# Recognition of HapK by a minibinder

An arginine projects from a helix of the REDY-like protein HapK, from Actinomycetes, offering a partner a positive charge, hydrogen-bond donors and a long aliphatic stem. Beside it lies a site made of helices and strands, which an 86-residue minibinder met with a helix, a strand and loops.

Target sequence: MLRAVFVRTLKAGVTYEQFMEAWVPEDVDDYPAKVSVSRNAADDRQVITILELDMSVAEFEDKRTALTRPDALERLAEIVDTTELAGLYEDVFGNKDL

Starting binder: SGMRRLKVYVDIEYDEEEDQWYMDLTIYDDETGEELDRREPPVSQERFNGEDEEFILYVEVPESMSVLLLPWVAFEIVLQELRRRR

Predicted complex (target, then binder):
Amino acid sequence: MLRAVFVRTLKAGVTYEQFMEAWVPEDVDDYPAKVSVSRNAADDRQVITILELDMSVAEFEDKRTALTRPDALERLAEIVDTTELAGLYEDVFGNKDL
Amino acid sequence: SGMRRLKVYVDIEYDEEEDQWYMDLTIYDDETGEELDRREPPVSQERFNGEDEEFILYVEVPESMSVLLLPWVAFEIVLQELRRRR
Repeated sequence: MLRAVFVRTLKAGVTYEQFMEAWVPEDVDDYPAKVSVSRNAADDRQVITILELDMSVAEFEDKRTALTRPDALERLAEIVDTTELAGLYEDVFGNKDL
Repeated sequence: SGMRRLKVYVDIEYDEEEDQWYMDLTIYDDETGEELDRREPPVSQERFNGEDEEFILYVEVPESMSVLLLPWVAFEIVLQELRRRR
């Protein structure tokens, strides 16, 4: 199980709802990853998005073009100030089924 | 230190058969010269002011960023730069 994690700072005045409209896949049930969005509890301009990927790193390298959403990235470019982190992580432990 | 310097070659061209603009991104590690990735995403014409564009961006990203995710981040940065140039 992999997690692709992005931490982004939104432009001033951009709301969480505007971010969700730009980021969430239109056909979320057909998207080949489970997705989640969280806000920084102390900073309403920072959001974290996580893609849960039931695949190996080698499979991700092979499939990442199909996971790219150019339309979403175009919309995000209008509302994101900076991308602080883009990390790919392998799951090693969870106390519940993640 | 702590940062990776990228050289991002950008070439934006129109495909008449598909009636679609494409952005050809080639991403290099600027210090080693290694090509890290190349992508050709579609792009909306309203994101830039010319028919065809070709340029280079130099960007710094944290070394902690995954190389496999760099094309997505580079595309975001290039799109932000195109919007700023309008």

Every structure and binding outcome described here was computed, and none was measured. Each candidate was made from the best design so far, called the template, and compared with it.

## L69F and E76D

Binder helix residue L69 lay against target F6, F60, A86 and G87, while E76 formed a salt bridge with target R8 and a hydrogen bond with T83. When L69F and E76D were introduced, the prediction was much looser binding.

No reliable docked arrangement emerged. The ring may have been too bulky, or the aspartate too short to reach its partners. The template was retained.

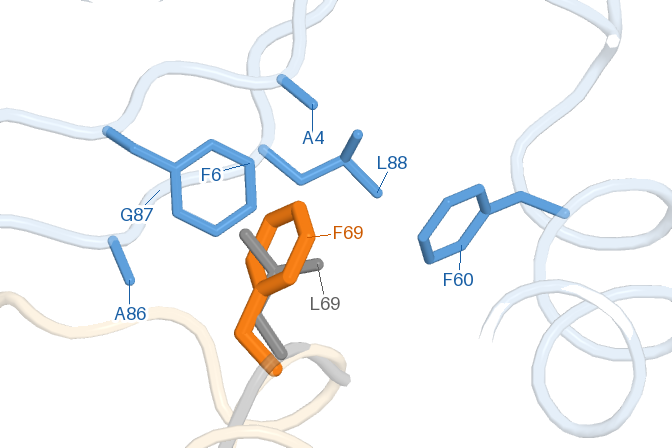
L69F near target F6, F60 and A86, with the old side chain gray, the new one orange and target residues blue. The close-ups each come from a single predicted structure, whose polar contacts are dashed; the text goes by what most predictions agree on, which may be fewer bonds.

## V67N and L68Q

In the binder helix, V67 grazed target R64, and L68 touched target F60 and E61 and shared a backbone hydrogen bond with R64. It seemed that V67N and L68Q left predicted affinity lower.

N67 had no lasting contact, and Q68 added target L88 but lost the bond to R64. An amide probably suited the aromatic F60 less than leucine did, although either change could have been responsible. Neither was kept.

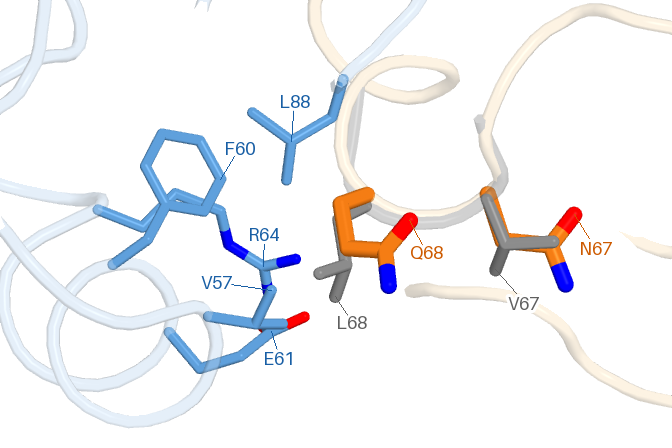
L68Q and V67N near target F60, E61, R64 and L88.

## S66D

Binder loop residue S66 made a backbone-to-backbone hydrogen bond with target A86 and rested against G87. The computed binding outlook for S66D was likely negative.

D66 preserved both contacts and also reached target L88, so the contacts did not explain the decline. Partly burying a carboxylate may have been costly. Serine stayed.

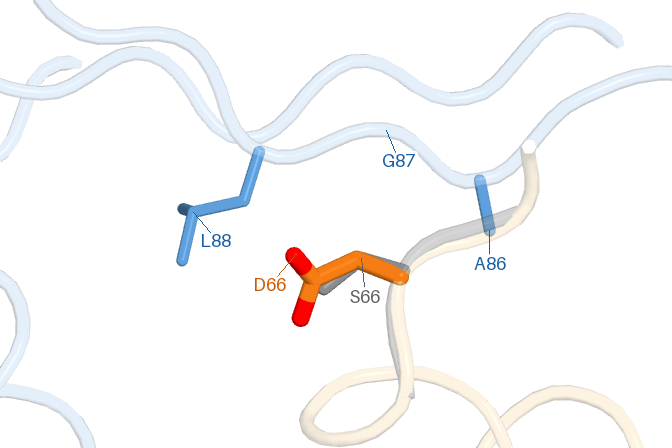
S66D beside target A86, G87 and L88.

## R39E and D52P

Binder strand residue R39 hydrogen-bonded to target T65 but lay against the similarly charged R64; loop residue D52 had no lasting target contact. For the binder carrying R39E and D52P, predicted association was favored over that of the template.

E39 still bonded to T65, P52 stayed clear of the target, and binder P71 now met R64. Relief of charge repulsion was the likeliest cause, though proline might also have stiffened the loop. This candidate became the template.

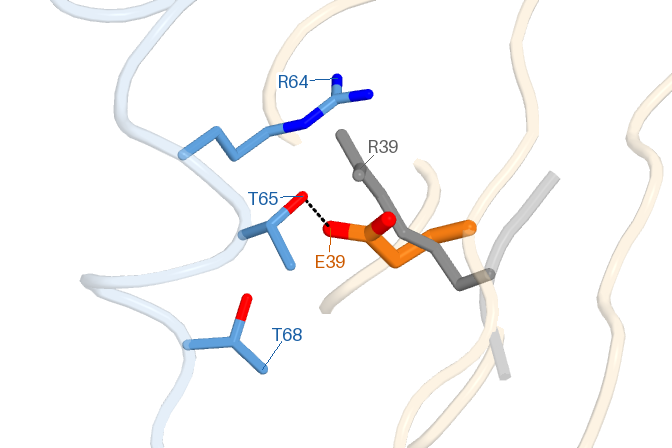
R39E near target R64, T65 and T68.

## L68F and Q80K

Binder L68 touched target F60, E61 and L88, while Q80, further along the helix, touched target A77 and hydrogen-bonded to the V80 backbone. With L68F and Q80K, the candidate likely ranked below the template in modelled binding.

F68 added target V57 and K80 added a bond to the target D81 backbone, but binder R83 lost its salt bridge with target E78. That loss may have outweighed the gains, and both changes were dropped.

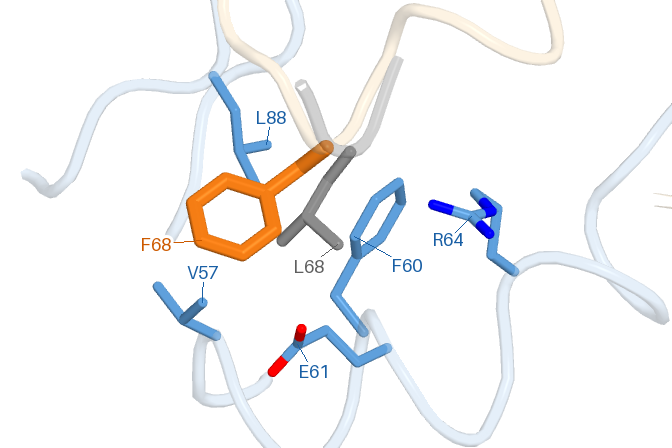
L68F near target V57, F60, E61 and L88.

## F75Y

Binder helix residue F75 lay across target P70, L73 and E74. Introducing F75Y gave far looser predicted binding.

Y75 kept P70 and L73 but lost E74, a small difference for so large an effect. Perhaps the added hydroxyl lacked room or a hydrogen-bond partner. Phenylalanine was retained.

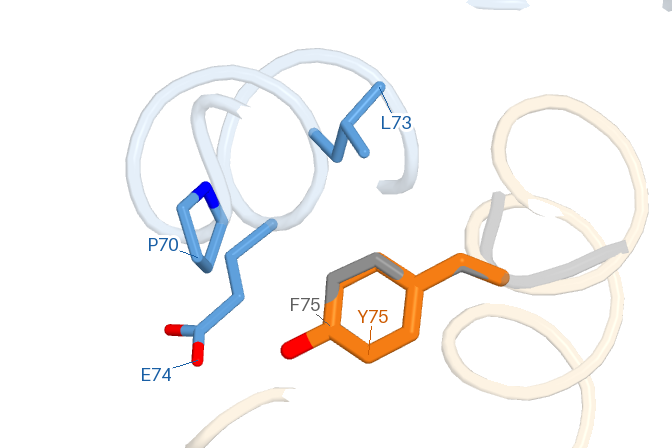
F75Y beside target P70, L73 and E74.

## P41L

P41, in the binder strand, only brushed target P70. It appeared that P41L left computed affinity higher.

L41 settled against target T68, while binder S66 gained contact with target L88 and binder E76 with target L73. The longer nonpolar side chain plausibly covered surface that proline could not reach. The change entered the template.

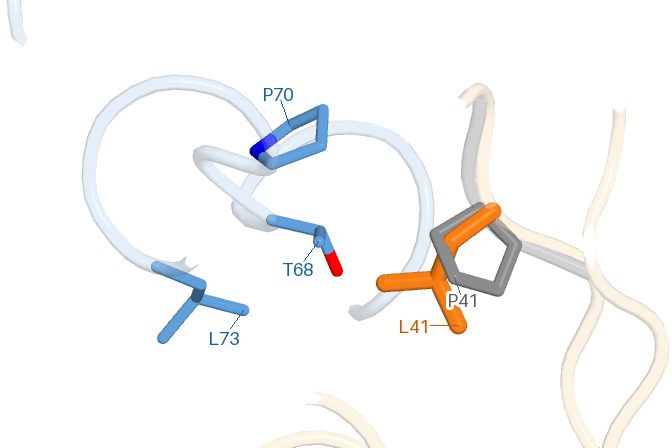
P41L near target T68, P70 and L73.

## F75L

The ring of binder F75 still spanned target P70, L73 and E74. For F75L, the predicted binding outlook was likely negative.

L75 reached only L73, and neighboring helix contacts shifted. Leucine preserved the nonpolar character but apparently lacked the breadth of the ring, and it was not adopted.

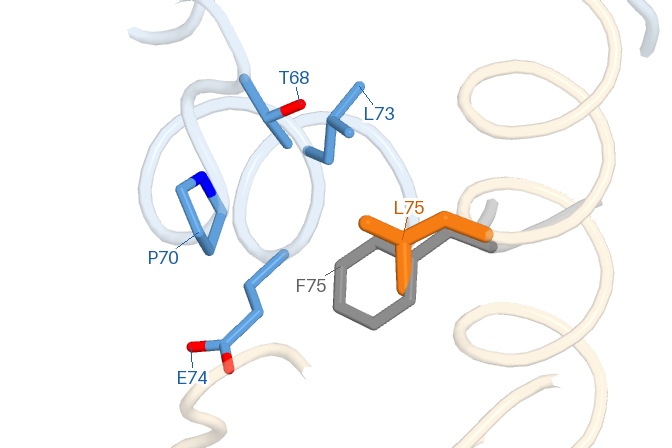
F75L near target P70, L73 and E74.

## L69D

Binder L69 sat among target F6, F60, A86, G87 and L88. For the binder carrying L69D, modelled association was strongly disfavored relative to the template.

The binder could no longer be placed reliably. A charge in this hydrophobic pocket would presumably shed its water without finding a partner. Leucine stayed.

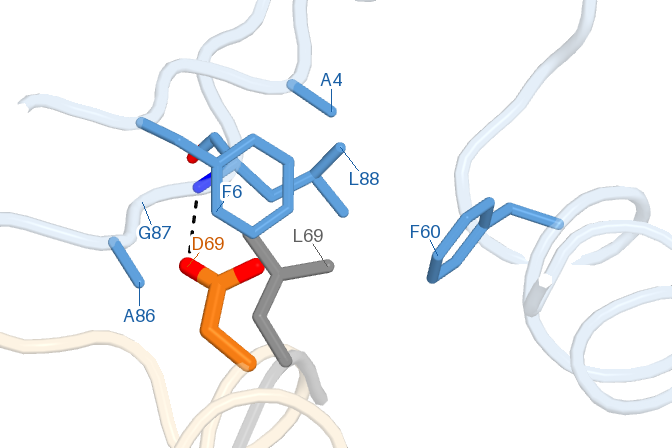
L69D with target F6, F60, A86 and L88.

## F75D and R83H

On the binder helix, F75 covered target P70, L73 and E74, and R83 formed a salt bridge with target E78. With F75D and R83H, the candidate was predicted to rank far below the template.

D75 merely grazed L73, and H83 hardly reached E78. Binder R38 and E39 also lost polar links to target R64 and T65. Losing nonpolar cover and an ion pair could both have mattered, and neither change was kept.

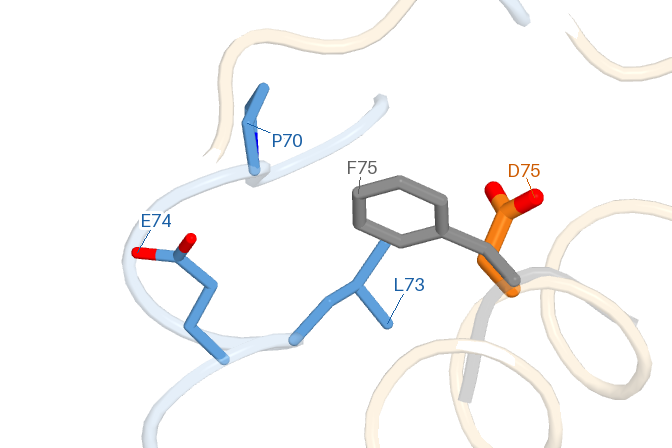
F75D near target P70, L73 and E74.

## L69M and P71Q

Binder L69 occupied the pocket at target F6 and F60, and nearby P71 leaned on target R64. When L69M and P71Q were introduced, computed binding became much looser.

M69 added target A4, and Q71 hydrogen-bonded to target R64 and T68. However, binder M65 lost target T83 and L85, and binder R38 lost its bond to R64. Either change may have disturbed the wider fit. The template stood.

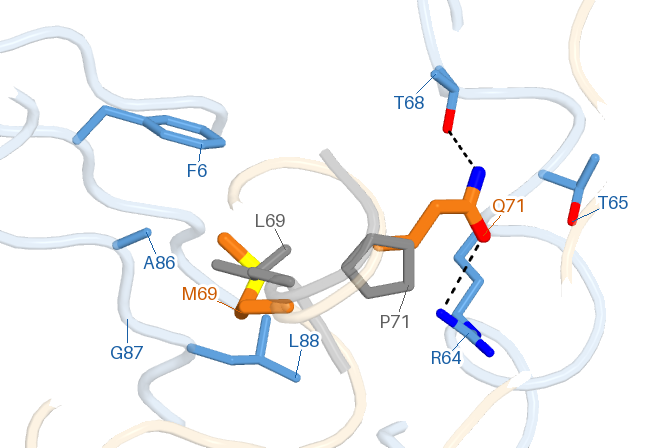
L69M and P71Q near target F6, R64, T68 and A86.

## R38E

Binder strand residue R38 shared a backbone hydrogen bond with target R64. It seemed that R38E left predicted affinity about where it was.

E38 made the same bond, which probably depended little on the binder side chain. The change was not carried forward.

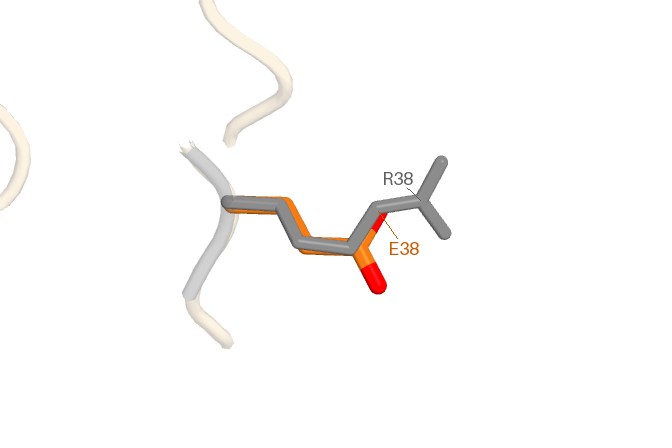
R38E, with no target residue near enough to be drawn.

## V43I and N49G

Of these binder loop residues, V43 skimmed target E74 and N49 had no persistent target contact. The modelled binding outlook for V43I and N49G was likely neutral.

I43 and G49 remained just as peripheral, which probably explained the indifference. The template was unchanged.

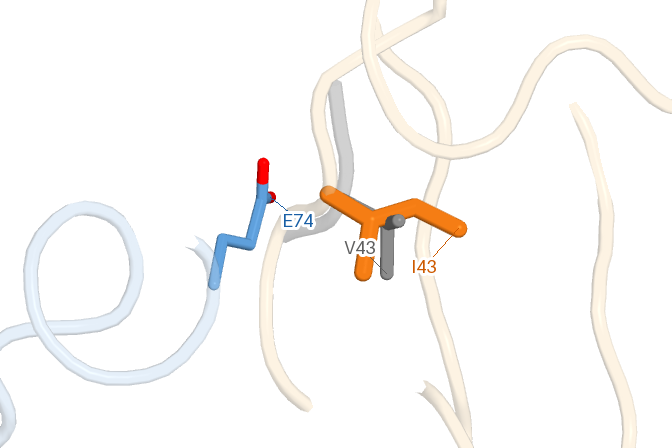
V43I near target E74.

## L69H and L79Y

Binder L69 filled the pocket at target F6 and F60, while helix residue L79 rested against target E74 and A77. For the binder carrying L69H and L79Y, predicted association was heavily disfavored relative to the template.

No dependable complex emerged. A polar ring may have suited the pocket poorly, though tyrosine could also have crowded the target helix. Both changes were discarded.

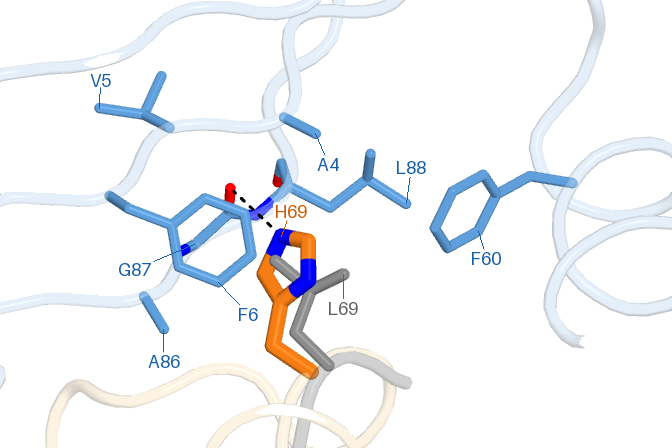
L69H with target F6, F60, A86 and L88.

## R38E and E76R

Binder R38 had its backbone bond to target R64, and E76 paired with target R8, touched L73 and hydrogen-bonded to T83. With R38E and E76R, the candidate likely ranked alongside the template in computed binding.

E38 kept its bond. R76 gave up the salt bridge but still bonded to T83, and it lay along target L76, A77 and V80, which may have compensated. Neither change was adopted.

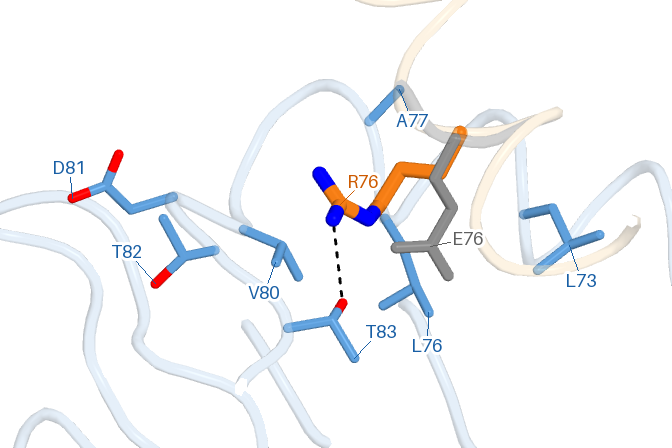
E76R near target L76, A77, V80 and T83.

## R47F and A74V

Binder loop residue R47 formed salt bridges with target E74 and E78, whereas binder helix residue A74 had no lasting target contact. Introducing R47F and A74V gave tighter predicted binding.

F47 lay against target E74 without either salt bridge, and V74 remained off the interface. Elsewhere, binder L69 gained target A4 and binder V73 gained target T83, although binder S66 lost a hydrogen bond. The helix may have seated better, but neither change could be credited alone. Both were kept.

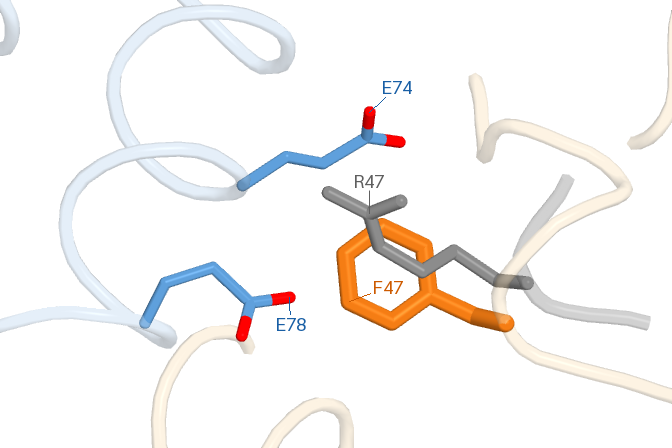
R47F near target E74 and E78.

## The design with R39E, P41L, R47F, D52P and A74V

This last candidate was the best overall. Its interface was modelled with confidence, and its predicted binding was far better than that of the starting design.

Final binder: SGMRRLKVYVDIEYDEEEDQWYMDLTIYDDETGEELDREELPVSQEFFNGEPEEFILYVEVPESMSVLLLPWVVFEIVLQELRRRR

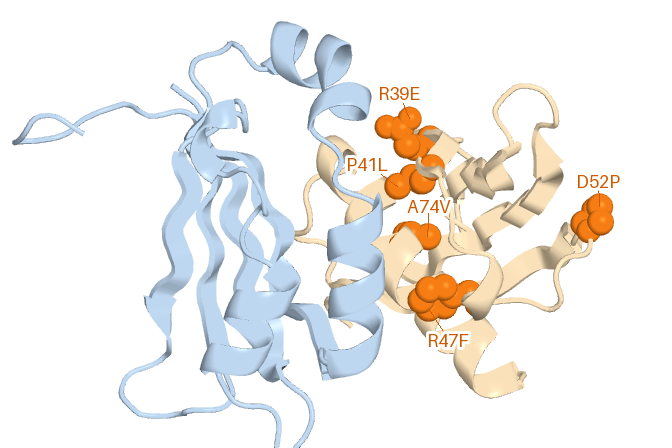
The final complex, with the target pale blue, the binder pale orange and side chains that differ from the start as orange spheres.

## What HapK asked of a binder

The predictions favored a nonpolar helix face, with leucine at binder position 69 in the pocket at target F6 and F60, and phenylalanine at 75 across target P70 and L73. Every candidate altered at either position fared worse. Binder L68 and the broadly contacting but untested W72 completed this core.

Around it, the favored design had serine at binder position 66 pairing with the target backbone, leucine at 41 against target T68, glutamate at 39 facing target R64, and arginine at 83 facing target E78. Binder positions 38, 43, 49 and 76 accepted some substitution, and the salt bridges from 47 appeared dispensable.

The predictions argued against aspartate at binder positions 66 and 69, against a hydroxylated or smaller side chain at 75, and, less directly, against a positive charge pressed against target R64.